The binder covers a helix and its neighbouring loops on an 8-oxo-dGTP diphosphatase from Cocleimonas. The surface is rich in charged side chains, with exposed methionine and valine among them, and the binder is a nanobody that reaches it with both CDR and framework residues.

Target: MIIRVAVAAIINQDKEVLIAKRSKDQHQGNKWEFPGGKVEANETSQEALHREIMEELGIDIQSSSEMTSITHEYIEENPDNSKTVILDVFDVRDWRGEPKGVEGQPIRWVTVSEIDDYEFPIANVEIVNIIKHL

Starting nanobody: EVQLVESGGGLVQTGGSLRLSCTASGSISSFSFMGWYRQVPGTQYELVAGIKSDGTLVYEDSVKGRFTISRDNAKNTLYLQMNSLKPEDTGMYYCAGLKKGTVPTSWGQGTQVTVSS

Folding the sequences together gives this model.
């Protein structure tokens, strides 16, 4: 099973990146994440990025560019339960609106030096390392 | 490109009601997200209410219980029913939508809402 996810590295003028807290009821709940969501059948990753960010943060991305694509395999004893997750990571520096957790989820702007204080799902850790070397 | 035109704004006293309409030049069923934003001059746009691609309704905390977003696909119109209006609700209200298969968000020109005390 292959799941493609668009992920936003939203970076402000102070070089802080926006992170959001996962719902307790989601897979790996209470961890932090970079905002984004699954790419649906009738859209590109960039289209999914803009839609998910508008739905989650209430902002309208004005420009985005793909930074990298990260593949994570979740291998299970029963291979029918195994997943491959592809994260398409986008650099986002220009948007309209003030970011807000639209469904009440906490969001934070964090510096590179602060980001290690937050717990991320393992697939997002590689994104953390990429952001540190921007 | 689909154009969005807002109407229904005006001057109303505190406690009053207004219904905003946003008429699209094309089918609104093709939008993956539609919503209402507001702005006071010199500030950033704020999402007030939205309809997500799966039909889920979202509301900014200060308007929950007072505002209701809805749509009528046959009329290609998005609505915002605004009840129990407060002076803090004053602003320019914009309709915005993200059409499936596109990146640019469509925005209307806005309709002014002024709530007097």

Numbering is sequential along each chain and follows no antibody scheme. The structures and binding effects below may be plausible, but all are computed and none is measured.

## Mutant 1: V103T

The binder's Val103, in CDR3, rests against Glu47 and His50 of the target helix. With V103T, predicted binding is essentially unchanged. Threonine touches the same residues, probably because it keeps valine's branched shape while exchanging a methyl for a hydroxyl. The starting design stays.

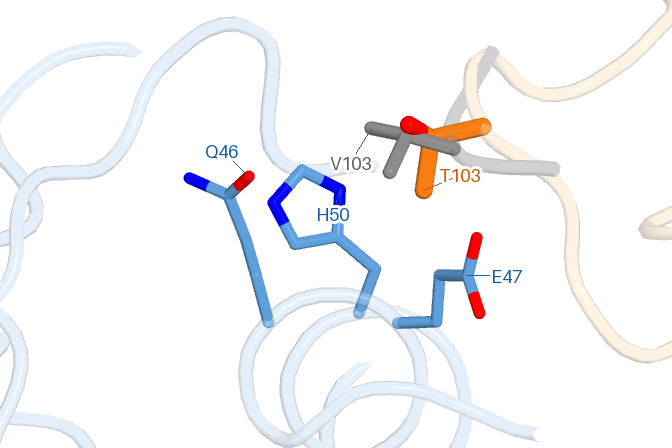
V103T beside target Gln46, Glu47 and His50, with the old side chain gray, the new one orange and target residues blue. Each close-up shows one of several predicted models, with close polar atoms joined by dashes; the discussion ignores those that don't recur across predictions.

## Mutant 2: S53G+T105W

In CDR2, Ser53 hydrogen-bonds to target Glu55. In CDR3, Thr105 lies against target Met54 and hydrogen-bonds to Asp60. S53G+T105W brings a large predicted loss, and the complex cannot be modelled reliably. Glycine removes a hydroxyl and tryptophan may crowd the threonine's site, so either could be responsible.

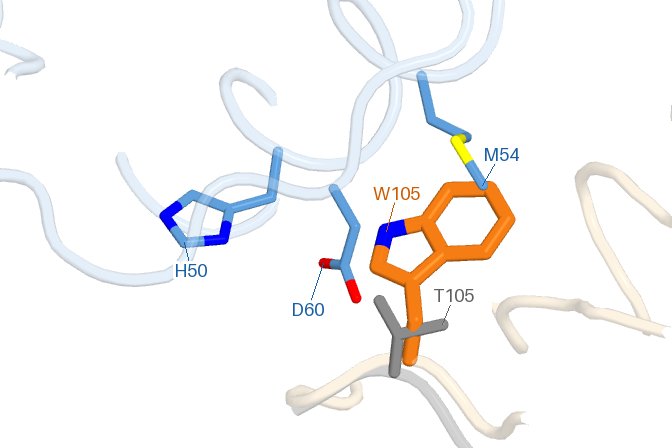
T105W with target His50, Met54 and Asp60.

## Mutant 3: V58A+V103T

The binder's Val58, in CDR2, touches target Val102, while its Val103 meets target Glu47 and His50. V58A+V103T outperforms the starting design in silico and becomes the best design so far.

Both new residues keep those partners. The binder's Lys100 now reaches target Glu40, Glu43 and Arg51, while a few contacts go, including Ser53's backbone hydrogen bond to target Glu55. Since V103T alone is neutral, the gain likely comes from alanine or the combination, perhaps through a small shift in how the nanobody sits.

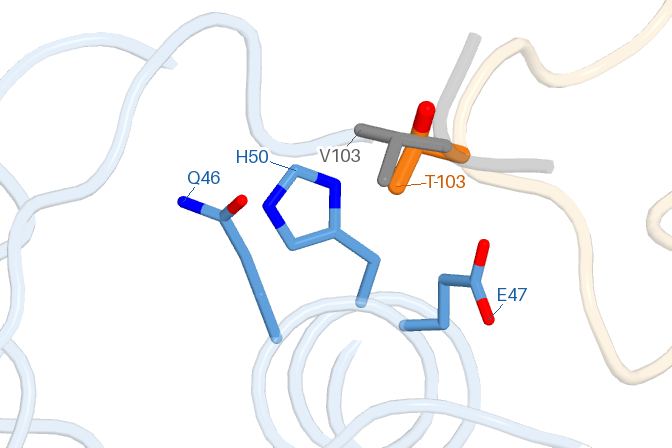
V103T with target Gln46, Glu47 and His50.

## Mutant 4: P104K

Pro104, in CDR3, has no lasting contact with the target. P104K is predicted to stabilize the complex and is carried forward along with V58A+V103T.

The lysine makes no lasting contact either, but neighbouring Thr103 gains a backbone hydrogen bond to target His50 and touches Gln46. The binder's Lys100 loses its salt bridge to target Glu40. Removing proline's ring may let the loop settle against the helix, and extra positive charge may suit the acidic surface.

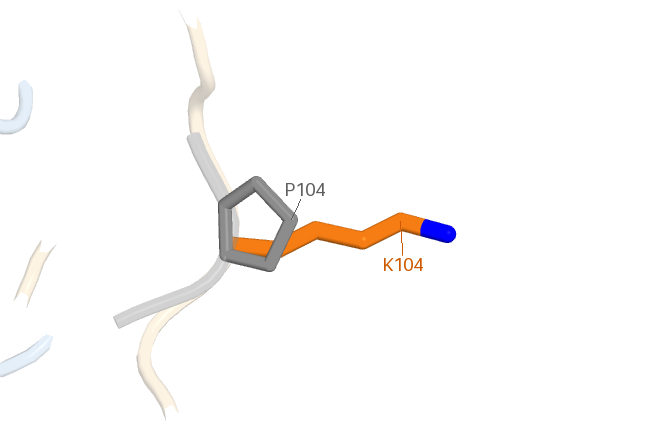
P104K, with no target residue near enough to be drawn.

## Mutant 5: S32K+K52R

Ser32, in CDR1, lies against target Arg51, and Lys52, in CDR2, against target Glu55. S32K+K52R is a poorer predicted binder than the best design so far.

Lys32 forms salt bridges with target Glu40 and Glu43, and Arg52 forms one with target Glu103. However, Lys32 also sits near the positive Arg51, and the binder's Trp107 loses contact with target Arg96. Repulsion and the cost of taking charges out of water may outweigh the new pairs.

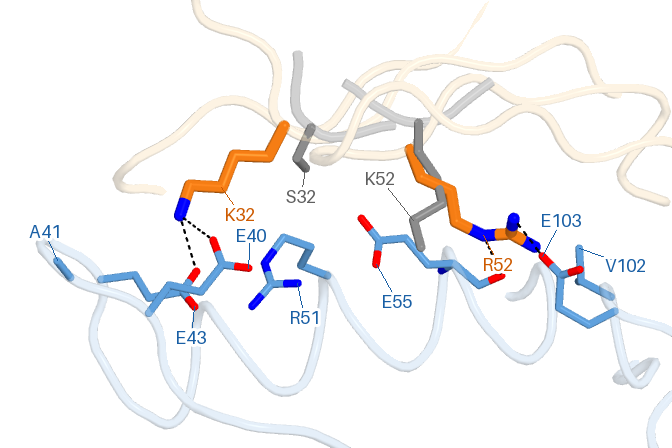
S32K+K52R among target Glu40, Glu43, Arg51, Glu55 and Glu103.

## Mutant 6: A58N+T102K

The binder's Ala58 now only grazes target Val102, and its Thr102 just brushes target Glu47. A58N+T102K reduces predicted binding. Asn58 makes fuller contact with the valine, but a polar amide is probably a poor partner for it. Lys102 forms no salt bridge with Glu47, and the binder's Leu98 loses touch with target Met54. The two replacements cannot be judged separately.

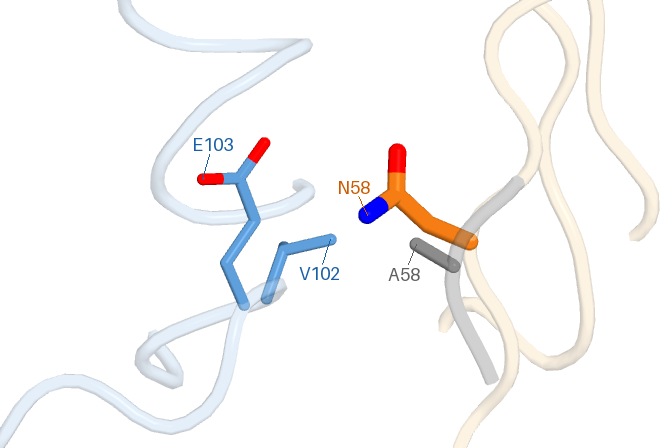
A58N next to target Val102 and Glu103.

## Mutant 7: L98T

Leu98, in CDR3, sits against target Arg51 and Met54. L98T makes no appreciable difference in silico and is not kept. Threonine holds on to Met54 and gives up Arg51, while the binder's Ser32 gains a hydrogen bond to target Glu55 and Tyr37 regains contact with Met54. Such rearrangements may make up for the smaller side chain.

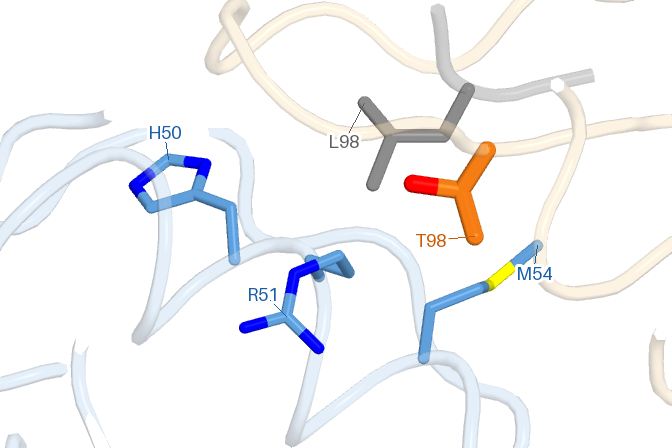
L98T facing target His50, Arg51 and Met54.

## Mutant 8: K52S+A58D

The binder's Lys52 lies along target Glu55, and Ala58 is at the edge of target Val102. K52S+A58D underperforms badly in silico. Ser52 hardly reaches Glu55, and Asp58 meets the valine with its negative charge close to target Glu103. Removing a positive charge and adding a negative one beside these glutamates probably makes CDR2 a poor electrostatic match.

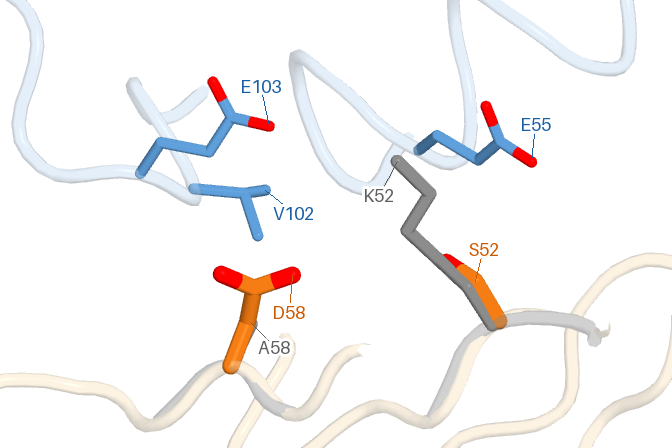
K52S+A58D near target Glu55, Val102 and Glu103.

## Mutant 9: L98E+T102I

In the binder, Leu98 contacts target Arg51 and Met54, and Thr102 lightly touches target Glu47. Predicted binding falls sharply with L98E+T102I, and no dependable binding arrangement emerges. Glutamate might in principle pair with Arg51, but it would also put a charge against the nonpolar Met54. That is a plausible cause, though the isoleucine could contribute.

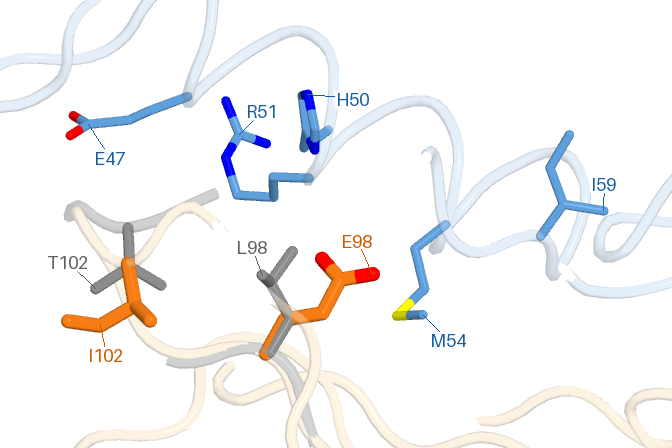
L98E+T102I laid onto the earlier design's pose, with target Glu47, His50, Arg51 and Met54.

## Mutant 10: T105N

The binder's Thr105 touches target Met54 and hydrogen-bonds to Asp60. The result of T105N is a large predicted loss. Asparagine keeps both partners and the hydrogen bond, so the contacts do not explain the drop. Threonine's compact, branched shape may matter in itself, either for fit or for holding the backbone.

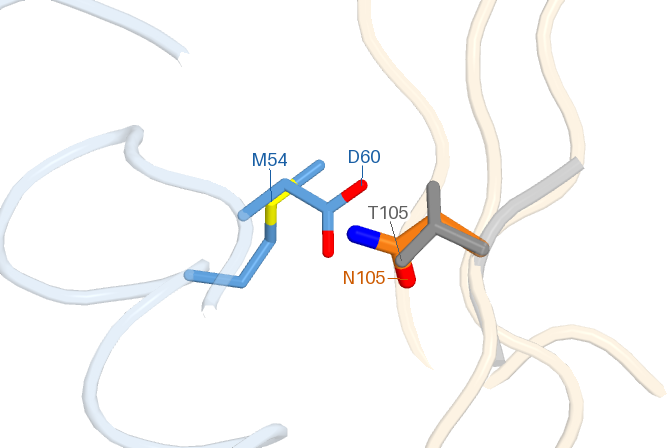
T105N beside target Met54 and Asp60.

## Mutant 11: T105M

T105M puts a longer, nonpolar side chain where the binder's threonine meets target Met54 and Asp60. It is predicted to destabilize the complex severely. Methionine touches both residues but cannot supply the hydrogen bond, and the binder's Leu98 and Trp107 lose contact with target Met54 and Arg96, respectively. Taken with the asparagine result, this suggests that the site needs threonine's shape as well as its polarity.

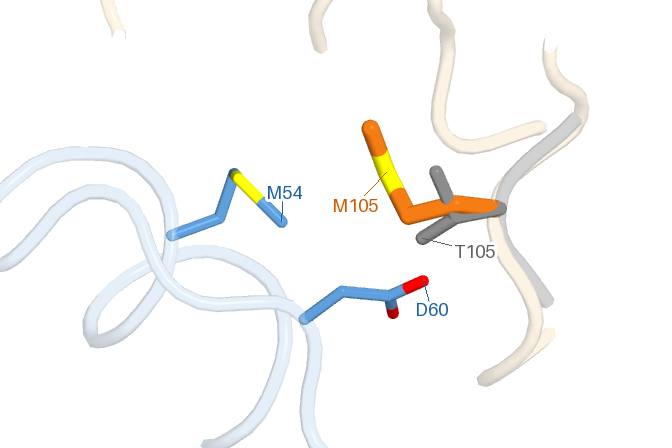
T105M beside target Met54 and Asp60.

## Mutant 12: A58V+G101K

The binder's Ala58 and Gly101 make only marginal contact with target Val102 and Glu47, respectively. A58V+G101K leaves predicted binding about where it was, and neither replacement is kept.

The restored valine meets target Val102, and Lys101 touches target Asn42. The binder's Ser53 recovers its backbone hydrogen bond to Glu55, while Thr103 loses its bond to His50. Alanine is apparently not essential here, although the lysine could be masking a cost of valine.

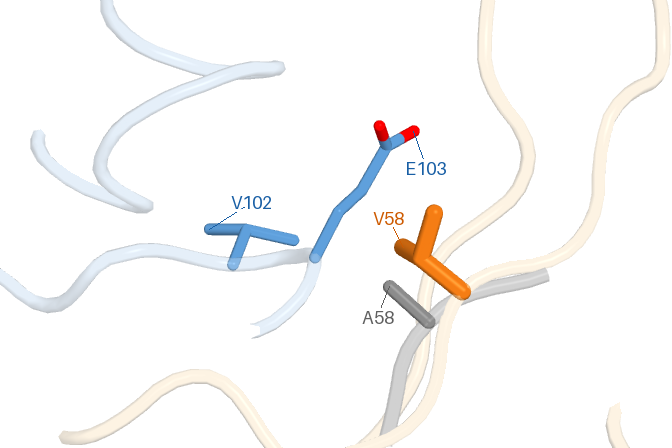
A58V next to target Val102 and Glu103.

## Mutant 13: S32L

The binder's Ser32 sits against target Arg51. S32L underperforms the best design so far in silico. Leucine touches the same arginine and gains no other partner, so it may simply be adding a nonpolar group to charged surroundings for little return.

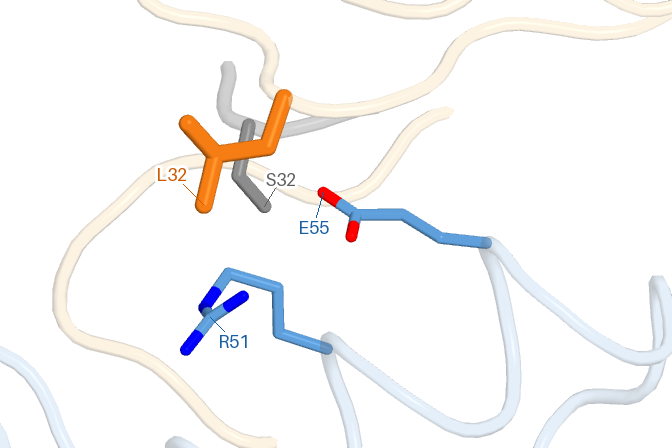
S32L near target Arg51 and Glu55.

## Mutant 14: S32Y+F33M

In CDR1, Ser32 contacts target Arg51, and Phe33 covers target Met54 and Glu55. S32Y+F33M is neither a better nor a poorer predicted binder, and is set aside.

Tyr32 keeps Arg51 and hydrogen-bonds to Glu55, while Met33 keeps phenylalanine's partners and adds Arg51. The extra contacts bring no net benefit, but they suggest that position 33 can do without an aromatic ring, at least beside tyrosine.

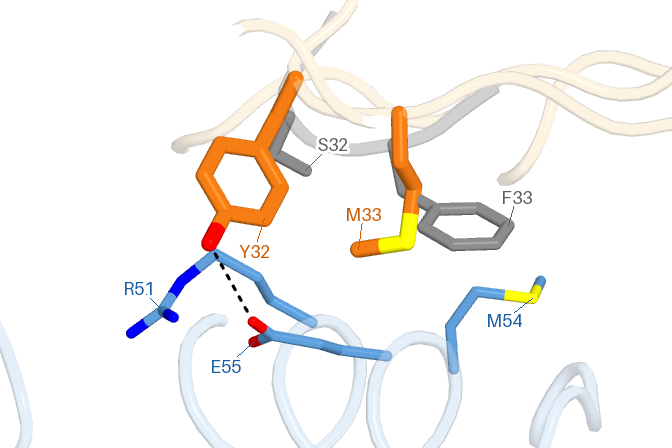
S32Y+F33M against target Arg51, Met54 and Glu55.

## Mutant 15: F33K

F33K replaces the binder's ring over target Met54 and Glu55 with a flexible, charged side chain. Predicted binding is greatly reduced, and the nanobody's placement becomes uncertain. Although Glu55 offers an opposite charge, Arg51 is nearby too. Given that methionine is tolerated in mutant 14, nonpolar cover for Met54 is probably what this position supplies.

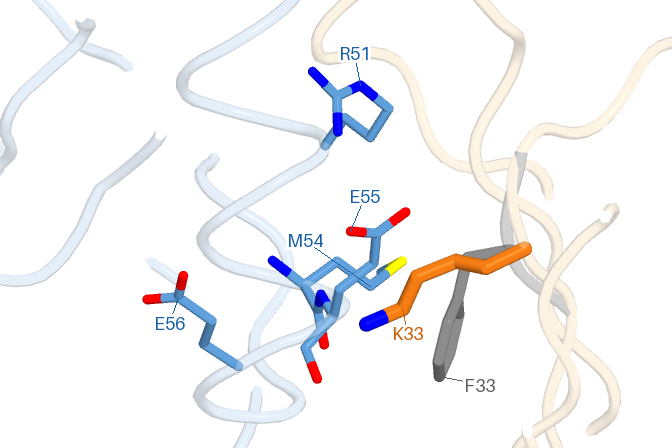
F33K laid onto the earlier design's pose, with target Arg51, Met54, Glu55 and Glu56.

## Mutant 16: L98D+G101H

The binder's Leu98 rests on target Arg51 and Met54, and Gly101 skims target Glu47. L98D+G101H is a far poorer predicted binder, with no trustworthy model of the complex. Both mutants with an acid at 98 fare badly, whereas threonine is tolerated, which suggests that negative charge is unwelcome beside Met54. Each carries a second replacement, so this remains an inference.

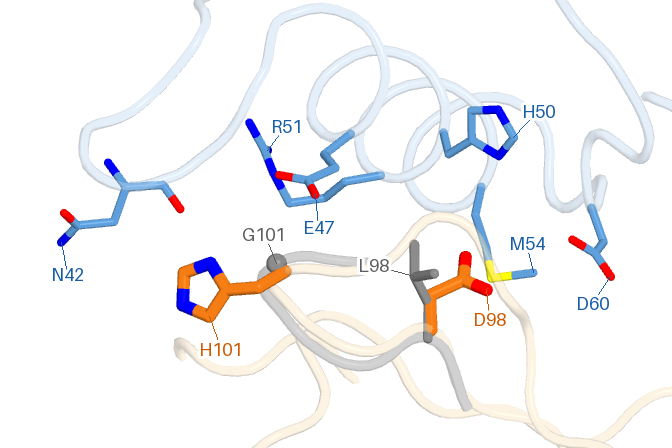
L98D+G101H laid onto the earlier design's pose, with target Asn42, Glu47, His50, Arg51, Met54 and Asp60.

## Mutant 17: S32Y+T103S

The binder's Ser32 touches target Arg51. Its Thr103 contacts target Gln46, Glu47 and His50, with a backbone hydrogen bond to the histidine. S32Y+T103S gives a large predicted loss.

Ser103 keeps that bond but loses Gln46, and Tyr32 touches Arg51 without the Glu55 hydrogen bond it has in mutant 14. The missing methyl at 103 may loosen the fit, and tyrosine may be less comfortable beside phenylalanine than beside methionine.

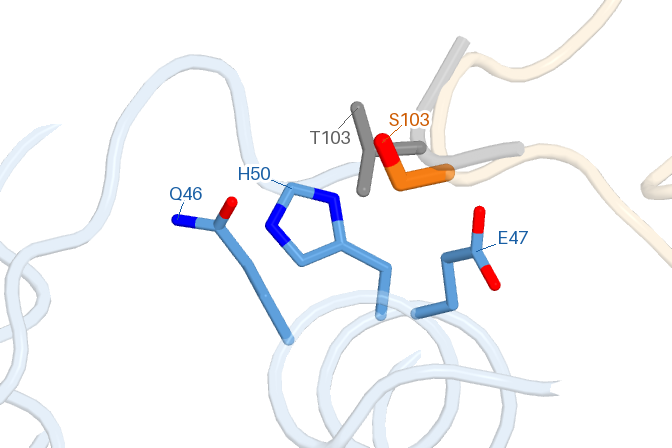
T103S with target Gln46, Glu47 and His50.

## Mutant 18: S32T+T103S

Here the binder's Ser32, against target Arg51, gains a methyl, and Thr103, against target Gln46, Glu47 and His50, loses one. S32T+T103S reduces predicted binding, though less than the tyrosine version does.

Thr32 adds a hydrogen bond to target Glu55, while Ser103 again loses Gln46. The shared serine is a reasonable suspect in both losses, but it is never tested alone.

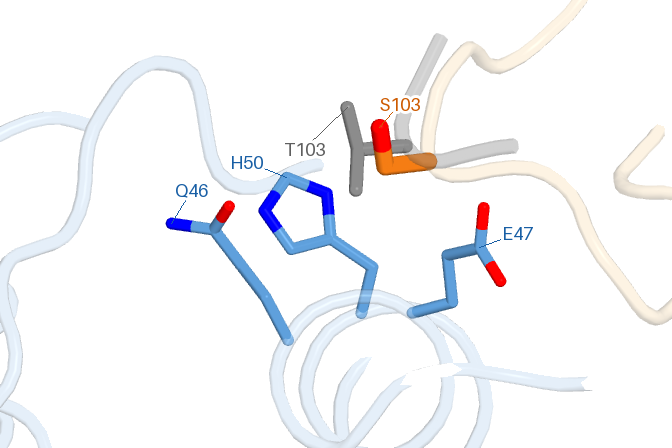
T103S alongside target Gln46, Glu47 and His50.

## What the predictions favor

The best design overall is mutant 4, which carries V58A+V103T+P104K. It is a far better predicted binder than the starting nanobody, and its interface is modelled with confidence.

Final nanobody: EVQLVESGGGLVQTGGSLRLSCTASGSISSFSFMGWYRQVPGTQYELVAGIKSDGTLAYEDSVKGRFTISRDNAKNTLYLQMNSLKPEDTGMYYCAGLKKGTTKTSWGQGTQVTVSS

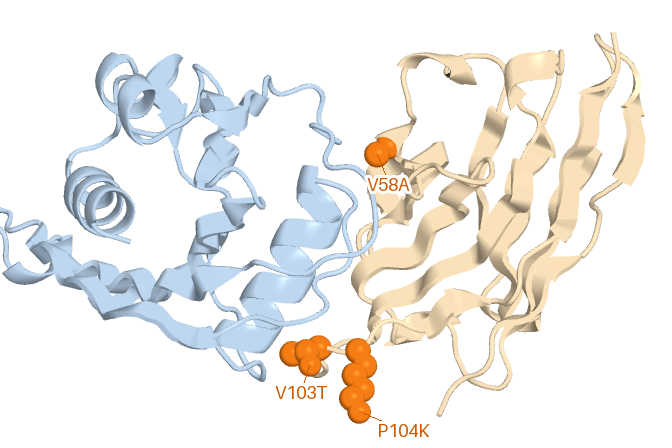
The whole final complex, with the target pale blue, the binder pale orange and the side chains that differ from the start as orange spheres.

The predictions favor uncharged side chains around target Met54. That means a sizeable nonpolar residue at binder position 33, leucine or threonine at 98, and threonine at 105, where it also hydrogen-bonds to target Asp60. Along the helix, a small branched residue at 103 fits against Glu47 and His50, and lysine does better than proline at 104, apparently indirectly. In CDR2, the favored pattern is lysine at 52 beside target Glu55 and a small nonpolar residue at 58 facing target Val102. Nothing tried improves on serine at 32.

The framework holds the target's loops, though no replacement tests these contacts. The binder's Tyr37 hydrogen-bonds to the backbone of target Gly58, Tyr45 pairs backbones with target Glu98, and Trp107 hydrogen-bonds to target Asp60. Its Glu46 and Glu60 form salt bridges with target Lys100.

The predictions argue against lysine at 33, leucine at 32 and larger residues at 105 and, less directly, against acids at 58 or 98 and serine at 103. New salt bridges or hydrogen bonds at the edge of the site are not enough for a predicted gain, so keeping the fit around target Met54 and Asp60 comes first.